Reshaping an antibody against a tail assembly chaperone

The starting design is an antibody Fv that sits across a set of helices and an adjoining loop on its target, a tail assembly chaperone from a Caulobacteraceae bacterium. All structures and binding effects here are computed predictions, not measurements.

Target: MALTREQIKAKRGVRPRVPVEVPELGGTVYVARMTARERDDFEFMVTGGKVGMPTTPKNIRAKFCTLVCVKEDGTRMFEEDDAEWIGDLDTNVVQAIVDEGFRLNGIGVNALEDATKN

Starting design: VH: QVQLVQSGAEVKETGESLNISCKVSGNSSRYAWDSWVRQMPGNGLEWMGRIFPSRSITNYRPSFQGHVTISADKSTSTAYLQWRSLKASDTAMYYCARHELESLFSRNFPGWLAIWGQGTMVTVSS VL: EIVMTQSPLTLPVTPGAPASISCRSSQSLETPEVEISLDWYLQKPGQSPQLLIYLVSNRFSGVPDRFSGSGSGTDFTLKISRVEAEDVGVYYCMQSTYWPDFGQGTRLEIK

Structure prediction before any mutation:
Amino acid sequence: MALTREQIKAKRGVRPRVPVEVPELGGTVYVARMTARERDDFEFMVTGGKVGMPTTPKNIRAKFCTLVCVKEDGTRMFEEDDAEWIGDLDTNVVQAIVDEGFRLNGIGVNALEDATKN
Amino acid sequence: QVQLVQSGAEVKETGESLNISCKVSGNSSRYAWDSWVRQMPGNGLEWMGRIFPSRSITNYRPSFQGHVTISADKSTSTAYLQWRSLKASDTAMYYCARHELESLFSRNFPGWLAIWGQGTMVTVSS
Amino acid sequence: EIVMTQSPLTLPVTPGAPASISCRSSQSLETPEVEISLDWYLQKPGQSPQLLIYLVSNRFSGVPDRFSGSGSGTDFTLKISRVEAEDVGVYYCMQSTYWPDFGQGTRLEIK
Repeated sequence: MALTREQIKAKRGVRPRVPVEVPELGGTVYVARMTARERDDFEFMVTGGKVGMPTTPKNIRAKFCTLVCVKEDGTRMFEEDDAEWIGDLDTNVVQAIVDEGFRLNGIGVNALEDATKN
Repeated sequence: QVQLVQSGAEVKETGESLNISCKVSGNSSRYAWDSWVRQMPGNGLEWMGRIFPSRSITNYRPSFQGHVTISADKSTSTAYLQWRSLKASDTAMYYCARHELESLFSRNFPGWLAIWGQGTMVTVSS
Repeated sequence: EIVMTQSPLTLPVTPGAPASISCRSSQSLETPEVEISLDWYLQKPGQSPQLLIYLVSNRFSGVPDRFSGSGSGTDFTLKISRVEAEDVGVYYCMQSTYWPDFGQGTRLEIK
């Protein structure tokens, strides 16, 4: 059944999200598939942004967390500036979020192999 | 496990066009850059530019802008370095090198140019 | 645009002795947004370059712990605590905080 313009527009920001257990913090963080705009922001970040190329952005794992972490309702958990304090969290917490973000967003070697239909 | 295999040596004349290739084999990341590095005879290494194949984003050292074209074919996992008109000063060994981005997110990430091809010797007679 | 100056250009070393290679950039490689991207490569005779050290001080996978890197600002150093015959070749530093620039190379030789 063909979708209408209004049906498509009503789905803005609707995307899969998965709970990730982070016992170091005593709870759960939701990790989401990025929106198209967030994916563009990710790619801008990892291609060097405005500095030019090649570069390794400081605090890159924490910056990634700001793109993929959502509240239970699917809205963004963090703003860009929150990377500064996220980078001071337990490395296992940040890495758990990164690992799930890569899986859910089809990033990395294992995700490429899993997406064999391309 | 990722390997870069470059096309064979070339002997050309000034003014001819040339396209050399760098094929990626093995399990490779969706997000990676392929760089080209020149080594003129008896000289050191010189980074020429790179491509991010998933978005076809290219970046050139300004001195190479307009003289060479860097491109990629995602369907064949191959990067290219092209000249429309070779100069005698283009005589050099050309390497491709790859950086796989997800390594920056691992606990023990490697650096840039971590994976290198075997090189392609290009000889341009005047 | 950044001139990377290596010293010495030729380094003869007795087997088992330490070695040190200096790399100086024409401007600071420190920025608020980007890690200091200073790498070290070895090109053994007849081979492609291979990565040794990335981001100033991190050893690449499989690189022996006798290799170490350090530095900040404009001054960077590669050290080999005990040179072995397999270490012969040309060593290059490269900055990539900006458009990548290689140093001119340091040829390590065994006496």

Numbering runs sequentially along each chain, without an antibody numbering scheme. The heavy chain's CDR-H3 loop sets Phe105 among the target's Phe42, Ile60, Arg61, Phe64, Val98 and Phe102. CDR-H1 and CDR-H2 face the target helix carrying Arg39, Glu43 and Thr47, while the light chain follows the target loop from Pro54 to Lys58. This design is the current lead as we begin.

1. Q: Heavy-chain Asn27 in CDR-H1 grazes target Val109 and Glu113, and heavy-chain Trp112 in CDR-H3 rests on target Pro54. What happens to predicted affinity with aspartate in place of Asn27 and tyrosine in place of Trp112? A: It holds about steady. The aspartate leans on Val109, while the tyrosine finds no lasting contact. The changes may offset each other, or both may matter little. The lead stays.

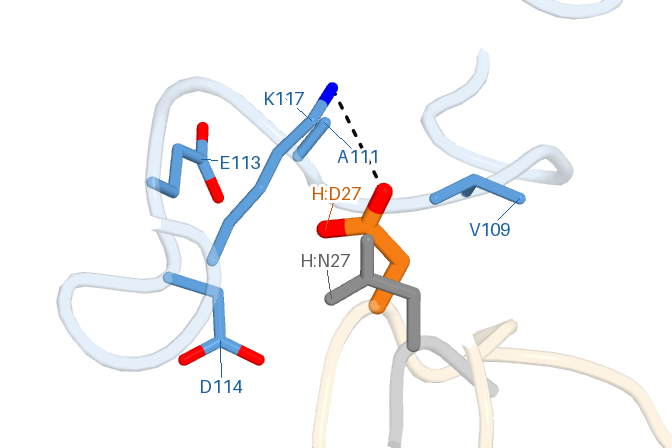
Aspartate (orange) in place of heavy-chain Asn27 (gray), with target residues in blue, including Val109 and Glu113. The close-ups each come from a single predicted structure, whose polar contacts are dashed; only those that persist from model to model count as bonds in the text.

2. Q: Heavy-chain Tyr31 in CDR-H1 hydrogen-bonds to target Arg39 and Glu43 and lies against both and Ile107. Heavy-chain Arg55 in CDR-H2 forms salt bridges with target Asp40 and Glu43. Is predicted binding gained or reduced with lysine in place of each? A: Reduced, so the lead stays. Both lysines pair with Glu43, but the ring's packing and the Asp40 bridge disappear. Lys31 also brings positive charge close to Arg39, a probable further cost.

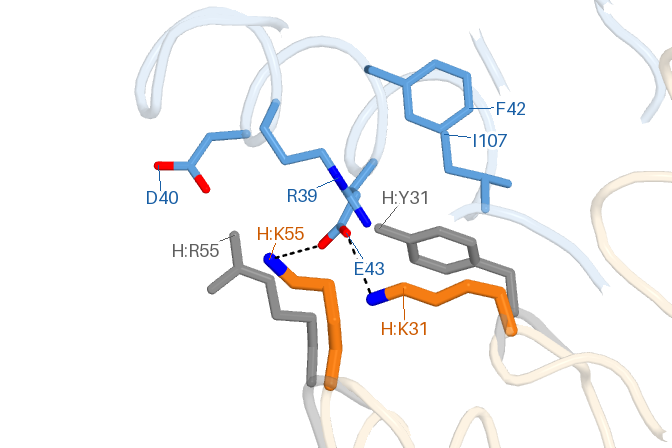
Lysines in place of heavy-chain Tyr31 and Arg55, with target Arg39, Asp40, Glu43 and Ile107.

3. Q: Heavy-chain Arg107 in CDR-H3 rests against target Gln95, and light-chain Trp99 in CDR-L3 brushes target Met53. Do glutamine in place of Arg107 and phenylalanine in place of Trp99 leave the modelled target bound more firmly? A: No, about as firmly, and neither is kept. The phenylalanine settles on Met53, while the glutamine only skims target Arg61. Neither original side chain seems essential.

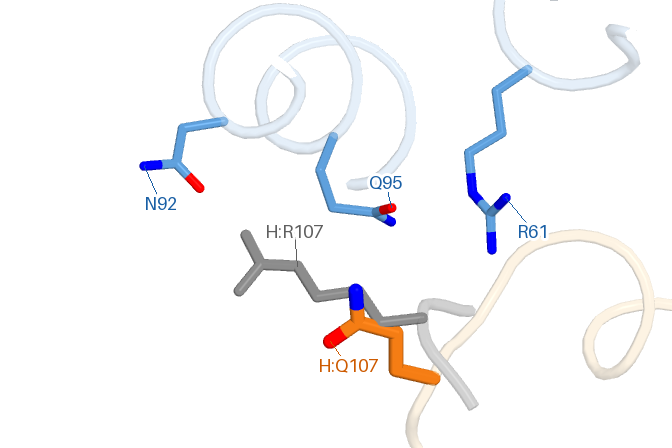
Glutamine in place of heavy-chain Arg107, with target Arg61, Asn92 and Gln95.

4. Q: Heavy-chain Ser106 in CDR-H3 hydrogen-bonds through its backbone to target Arg61, and light-chain Tyr98 in CDR-L3 just reaches target Met53 and Pro54. Is computed binding lower or higher with glycine in place of Ser106 and tryptophan in place of Tyr98? A: Essentially the same, so the lead stands. The larger ring packs against Met53, perhaps making up for the backbone bond, which is lost.

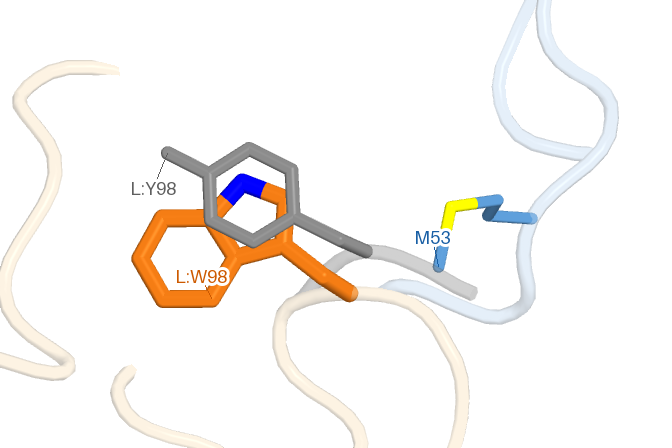
Tryptophan in place of light-chain Tyr98, with target Met53.

5. Q: Heavy-chain Phe52 in CDR-H2 lies on target Thr47. Light-chain Glu35 in CDR-L1 pairs backbone to backbone with target Thr56 and rests against it and Lys58. Asparagine in place of Phe52 and aspartate in place of Glu35: keep or toss? A: Toss; predicted binding is far worse. The mutant cannot be placed reliably on the target, so its contacts explain nothing. Losing the aromatic surface over Thr47 is one possible cause.

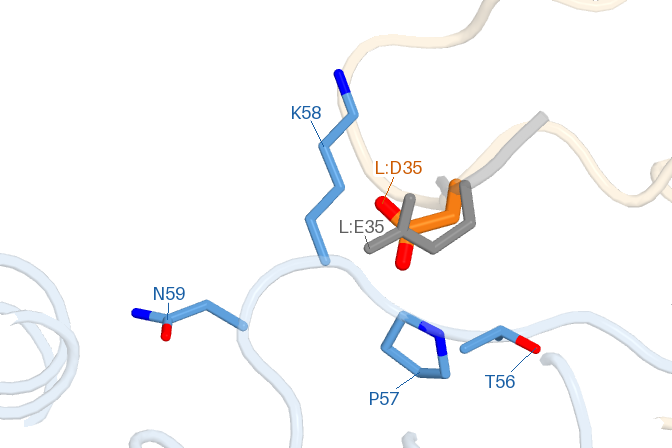
Aspartate in place of light-chain Glu35, with target Thr56, Pro57, Lys58 and Asn59.

6. Q: Heavy-chain Tyr31 engages target Arg39, Glu43 and Ile107, while heavy-chain Leu101 in CDR-H3 sits on target Val46. Is predicted binding diminished with histidine in place of Tyr31 and tyrosine in place of Leu101? A: Yes, greatly, and the lead stays. No trustworthy bound arrangement emerges. Histidine may be too short for the tyrosine's hydrogen bonds, or the new tyrosine too bulky beside Val46.

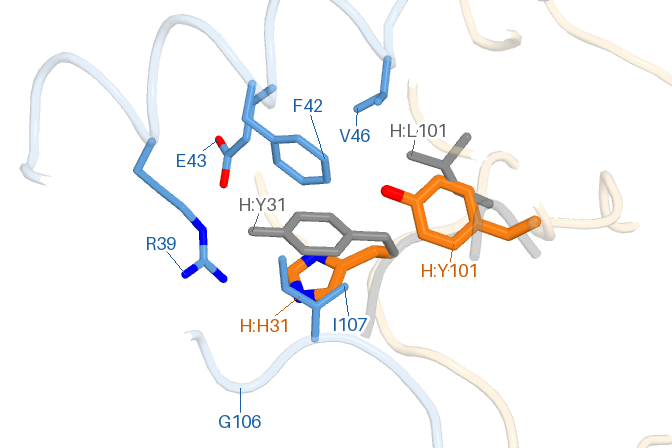
Histidine in place of heavy-chain Tyr31 and tyrosine in place of Leu101, laid onto the lead's pose, with target Arg39, Glu43 and Val46.

7. Q: Heavy-chain Arg30 in CDR-H1 hydrogen-bonds to the backbone of target Gly106 and lies near the like charge of target Arg39. Heavy-chain Phe52 covers target Thr47. What happens to predicted affinity with asparagine in place of Arg30 and tryptophan in place of Phe52? A: It rises, and this mutant becomes the current lead. The asparagine bonds to the target backbone at Gly106 and Gly108, and the tryptophan spans target Glu43 and Thr47. Relieved repulsion and broader packing could both contribute.

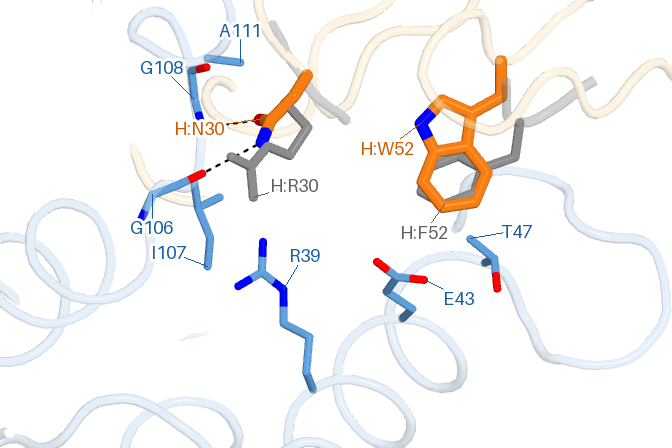
Asparagine in place of heavy-chain Arg30 and tryptophan in place of Phe52, with target Arg39, Glu43, Thr47, Gly106 and Gly108.

8. Q: Heavy-chain Trp33 in CDR-H1 now rests on target Pro54, and heavy-chain Leu101 on target Phe42 and Val46. Is predicted binding gained or reduced with tyrosine in place of each? A: Sharply reduced, so neither is kept. Tyr33 hardly reaches target Thr47. Tyr101 hydrogen-bonds to the target backbone at Val46 and Thr55 but leaves Phe42, and heavy-chain Asn30 loses its bonds. Tyrosine at 101 has now featured in two large drops, suggesting a poor fit, though it is never tested alone.

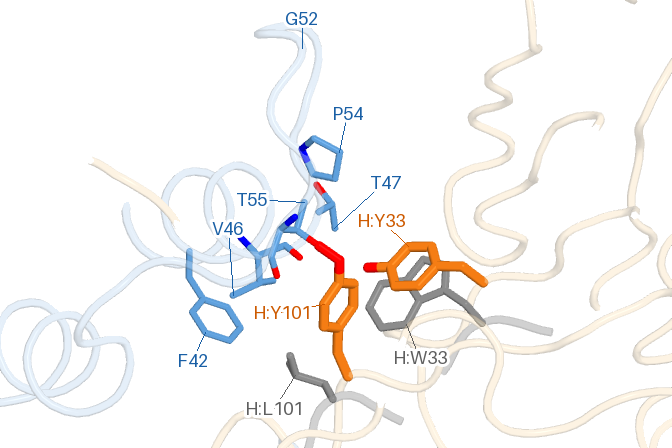
Tyrosines in place of heavy-chain Trp33 and Leu101, with target Phe42, Val46, Thr47, Pro54 and Thr55.

9. Q: Heavy-chain Arg50 in CDR-H2 hydrogen-bonds to the backbone of target Gly52 and lies over target Met53 and Pro54. Heavy-chain His99 in CDR-H3 also touches Pro54. Do leucine in place of Arg50 and arginine in place of His99 leave the modelled target bound more firmly? A: Yes, more firmly, and both enter the lead. Leucine keeps the packing without a charge, which plausibly suits these nonpolar residues, and heavy-chain Trp47 and Asn59 close in on Met53. The new arginine keeps the Pro54 contact and hydrogen-bonds to target Thr56 and the Thr55 backbone.

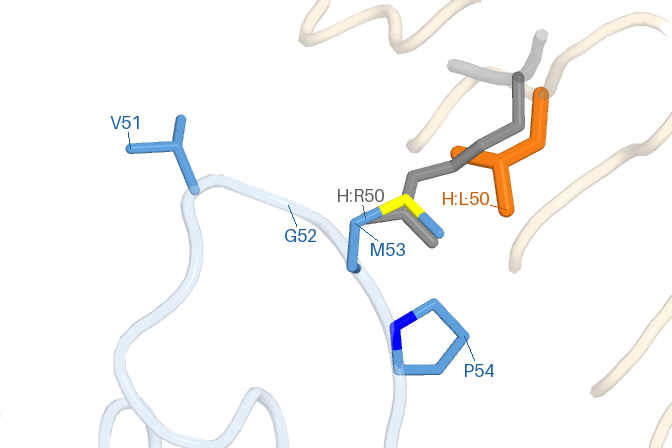
Leucine in place of heavy-chain Arg50, with target Val51, Gly52, Met53 and Pro54.

10. Q: Heavy-chain Ser29 in CDR-H1 sits against target Gly108, and heavy-chain Leu104 in CDR-H3 against target Thr56 and Ile60. Is computed binding lower or higher with isoleucine in place of Ser29 and phenylalanine in place of Leu104? A: Lower, so the lead stands. The isoleucine still meets Gly108, but heavy-chain Asn27 slips off target Val109, and the phenylalanine holds only Ile60. Extra bulk may fit poorly at either site.

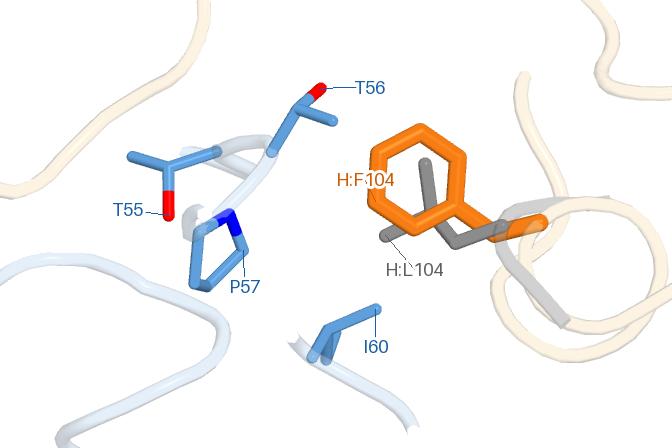
Phenylalanine in place of heavy-chain Leu104, with target Thr55, Thr56, Pro57 and Ile60.

11. Q: Heavy-chain Ser28 in CDR-H1 grazes target Gly108 and Val109, while heavy-chain Arg99 engages target Pro54, Thr55 and Thr56. Phenylalanine in place of Ser28 and valine in place of Arg99: keep or toss? A: Either; predicted binding is about the same, and the lead stays. The phenylalanine remains peripheral and the valine scarcely reaches Pro54. The arginine's hydrogen bonds vanish at no evident cost, hinting that Leu50 mattered more in mutant 9.

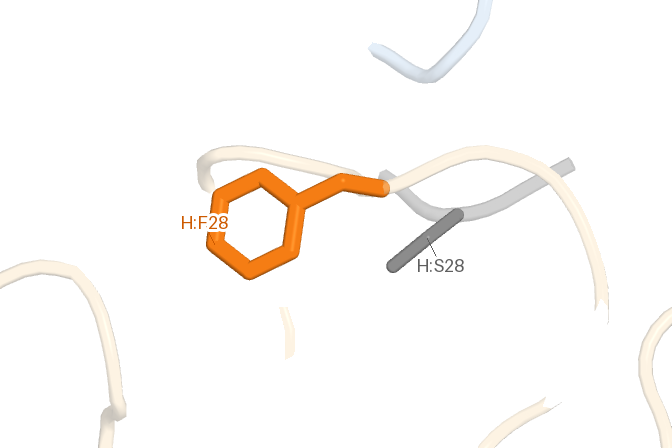
Phenylalanine in place of heavy-chain Ser28, with no target residue near enough to draw.

12. Q: Heavy-chain Leu50 covers target Met53 and Pro54, and heavy-chain Leu101 covers target Phe42 and Val46. Is predicted binding diminished with valine in place of Leu50 and proline in place of Leu101? A: Yes, and both leucines stay. Valine reaches only Pro54, proline makes no stable contact, and the antibody shifts, breaking heavy-chain Asn30's hydrogen bonds. The shorter side chains probably underfill these hydrophobic sites, and proline may also distort CDR-H3.

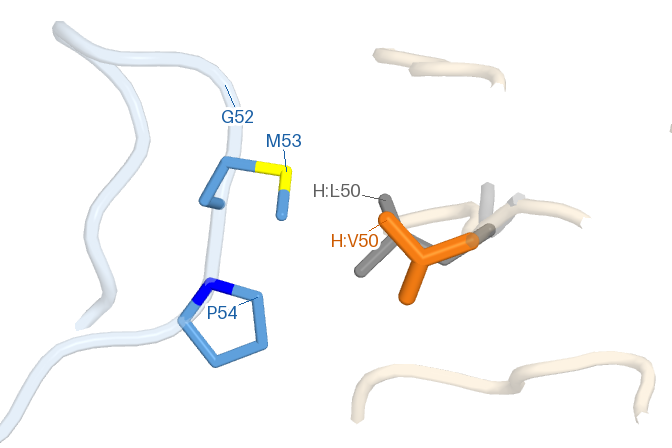
Valine in place of heavy-chain Leu50, with the old binder laid onto the new pose beside target Gly52, Met53 and Pro54.

13. Q: Heavy-chain Leu104 lies on target Thr56 and Ile60, and light-chain Glu35 runs along target Thr56 and Lys58. What happens to predicted affinity with aspartate in place of each? A: It falls, so the lead stands. Asp35 preserves the old contacts and adds a salt bridge to Lys58. Asp104 abandons its hydrophobic perch, and neighboring heavy-chain Glu102 loses target Phe102 and Gly108. The charge at 104 looks the likelier cause, although Asp35 also figured in mutant 5's drop.

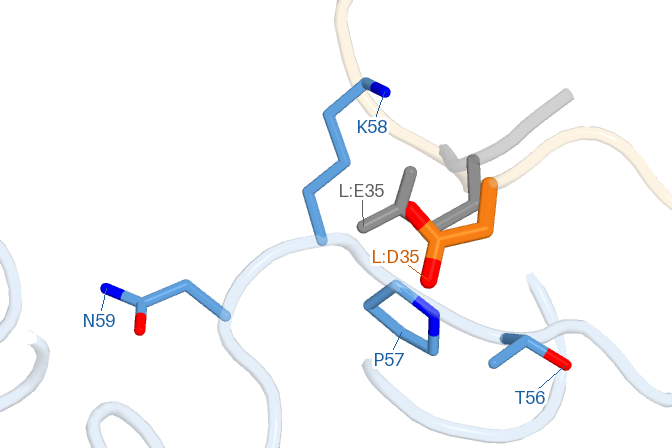
Aspartate in place of light-chain Glu35, with target Thr56, Pro57, Lys58 and Asn59.

14. Q: Light-chain Val34 in CDR-L1 skims target Thr56, Pro57 and Lys58, and light-chain Trp99 now rests on target Met53. Is predicted binding gained or reduced with serine in place of Val34 and proline in place of Trp99? A: Gained, making this mutant the current lead. The serine only brushes the loop, the proline still meets Met53, and a salt bridge from light-chain Glu33 to target Lys63 is lost. The contacts don't explain the gain; proline might stiffen CDR-L3 in a helpful shape.

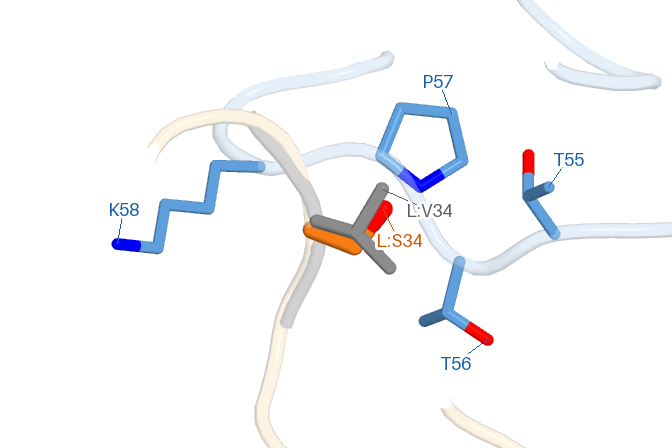
Serine in place of light-chain Val34, with target Thr55, Thr56, Pro57 and Lys58.

15. Q: Heavy-chain Ser29 now only grazes target Gly108 and Val109. Heavy-chain Tyr31 hydrogen-bonds to target Arg39 and Glu43 and also packs against target Phe42 and Ile107. Do isoleucine in place of Ser29 and serine in place of Tyr31 leave the modelled target bound more firmly? A: No, far less firmly, and neither is kept. The isoleucine finds no steady partner, the serine merely skims the target's Gly106 to Gly108, and heavy-chain Asn30's bonds break. Losing the ring probably hurts most, though Ile29 may contribute.

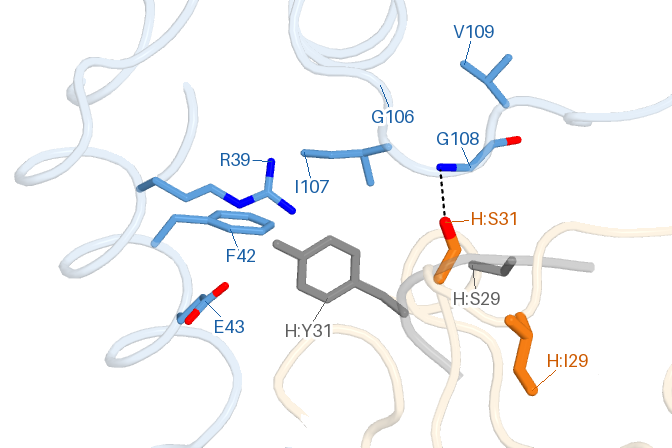
Isoleucine in place of heavy-chain Ser29 and serine in place of Tyr31, with target Arg39, Phe42, Glu43, Ile107 and Gly108.

The best design overall is mutant 14, with a confidently modelled interface and far better predicted binding than the start. It carries heavy-chain Asn30, Leu50, Trp52 and Arg99, plus light-chain Ser34 and Pro99.

Final design: VH: QVQLVQSGAEVKETGESLNISCKVSGNSSNYAWDSWVRQMPGNGLEWMGLIWPSRSITNYRPSFQGHVTISADKSTSTAYLQWRSLKASDTAMYYCARRELESLFSRNFPGWLAIWGQGTMVTVSS VL: EIVMTQSPLTLPVTPGAPASISCRSSQSLETPESEISLDWYLQKPGQSPQLLIYLVSNRFSGVPDRFSGSGSGTDFTLKISRVEAEDVGVYYCMQSTYPPDFGQGTRLEIK

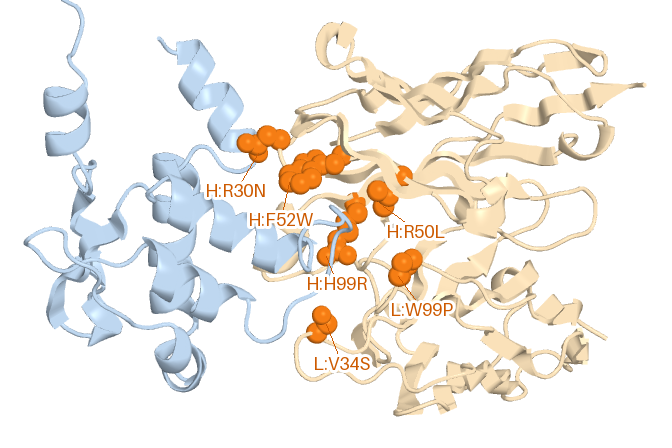
The final complex, with the target pale blue, the antibody pale orange and side chains that differ from the start as orange spheres.

So what does this target want? Replacements came in pairs, so individual preferences are inferences. The predictions favor a hydrophobic center: heavy-chain Leu101 on target Phe42 and Val46, and Leu104 on target Thr56 and Ile60, beside the extensively packed but never varied Phe105. Along the target's Arg39 to Thr47 helix, they favor large aromatics, heavy-chain Tyr31 and Trp52, with neutral Asn30 bonding to the nearby target backbone. Target Met53 and Pro54 seem to suit nonpolar cover such as heavy-chain Leu50, while light-chain Glu33 and Glu35 pair with the same loop's backbone. Heavy-chain positions 99, 106 and 107 appear more forgiving.

The predictions argue against positive charge beside target Arg39, giving up the tyrosine at heavy-chain 31, isoleucine at heavy-chain 29, and swapping the central leucines for charged, bulkier or shorter residues, even when a new hydrogen bond comes with the swap.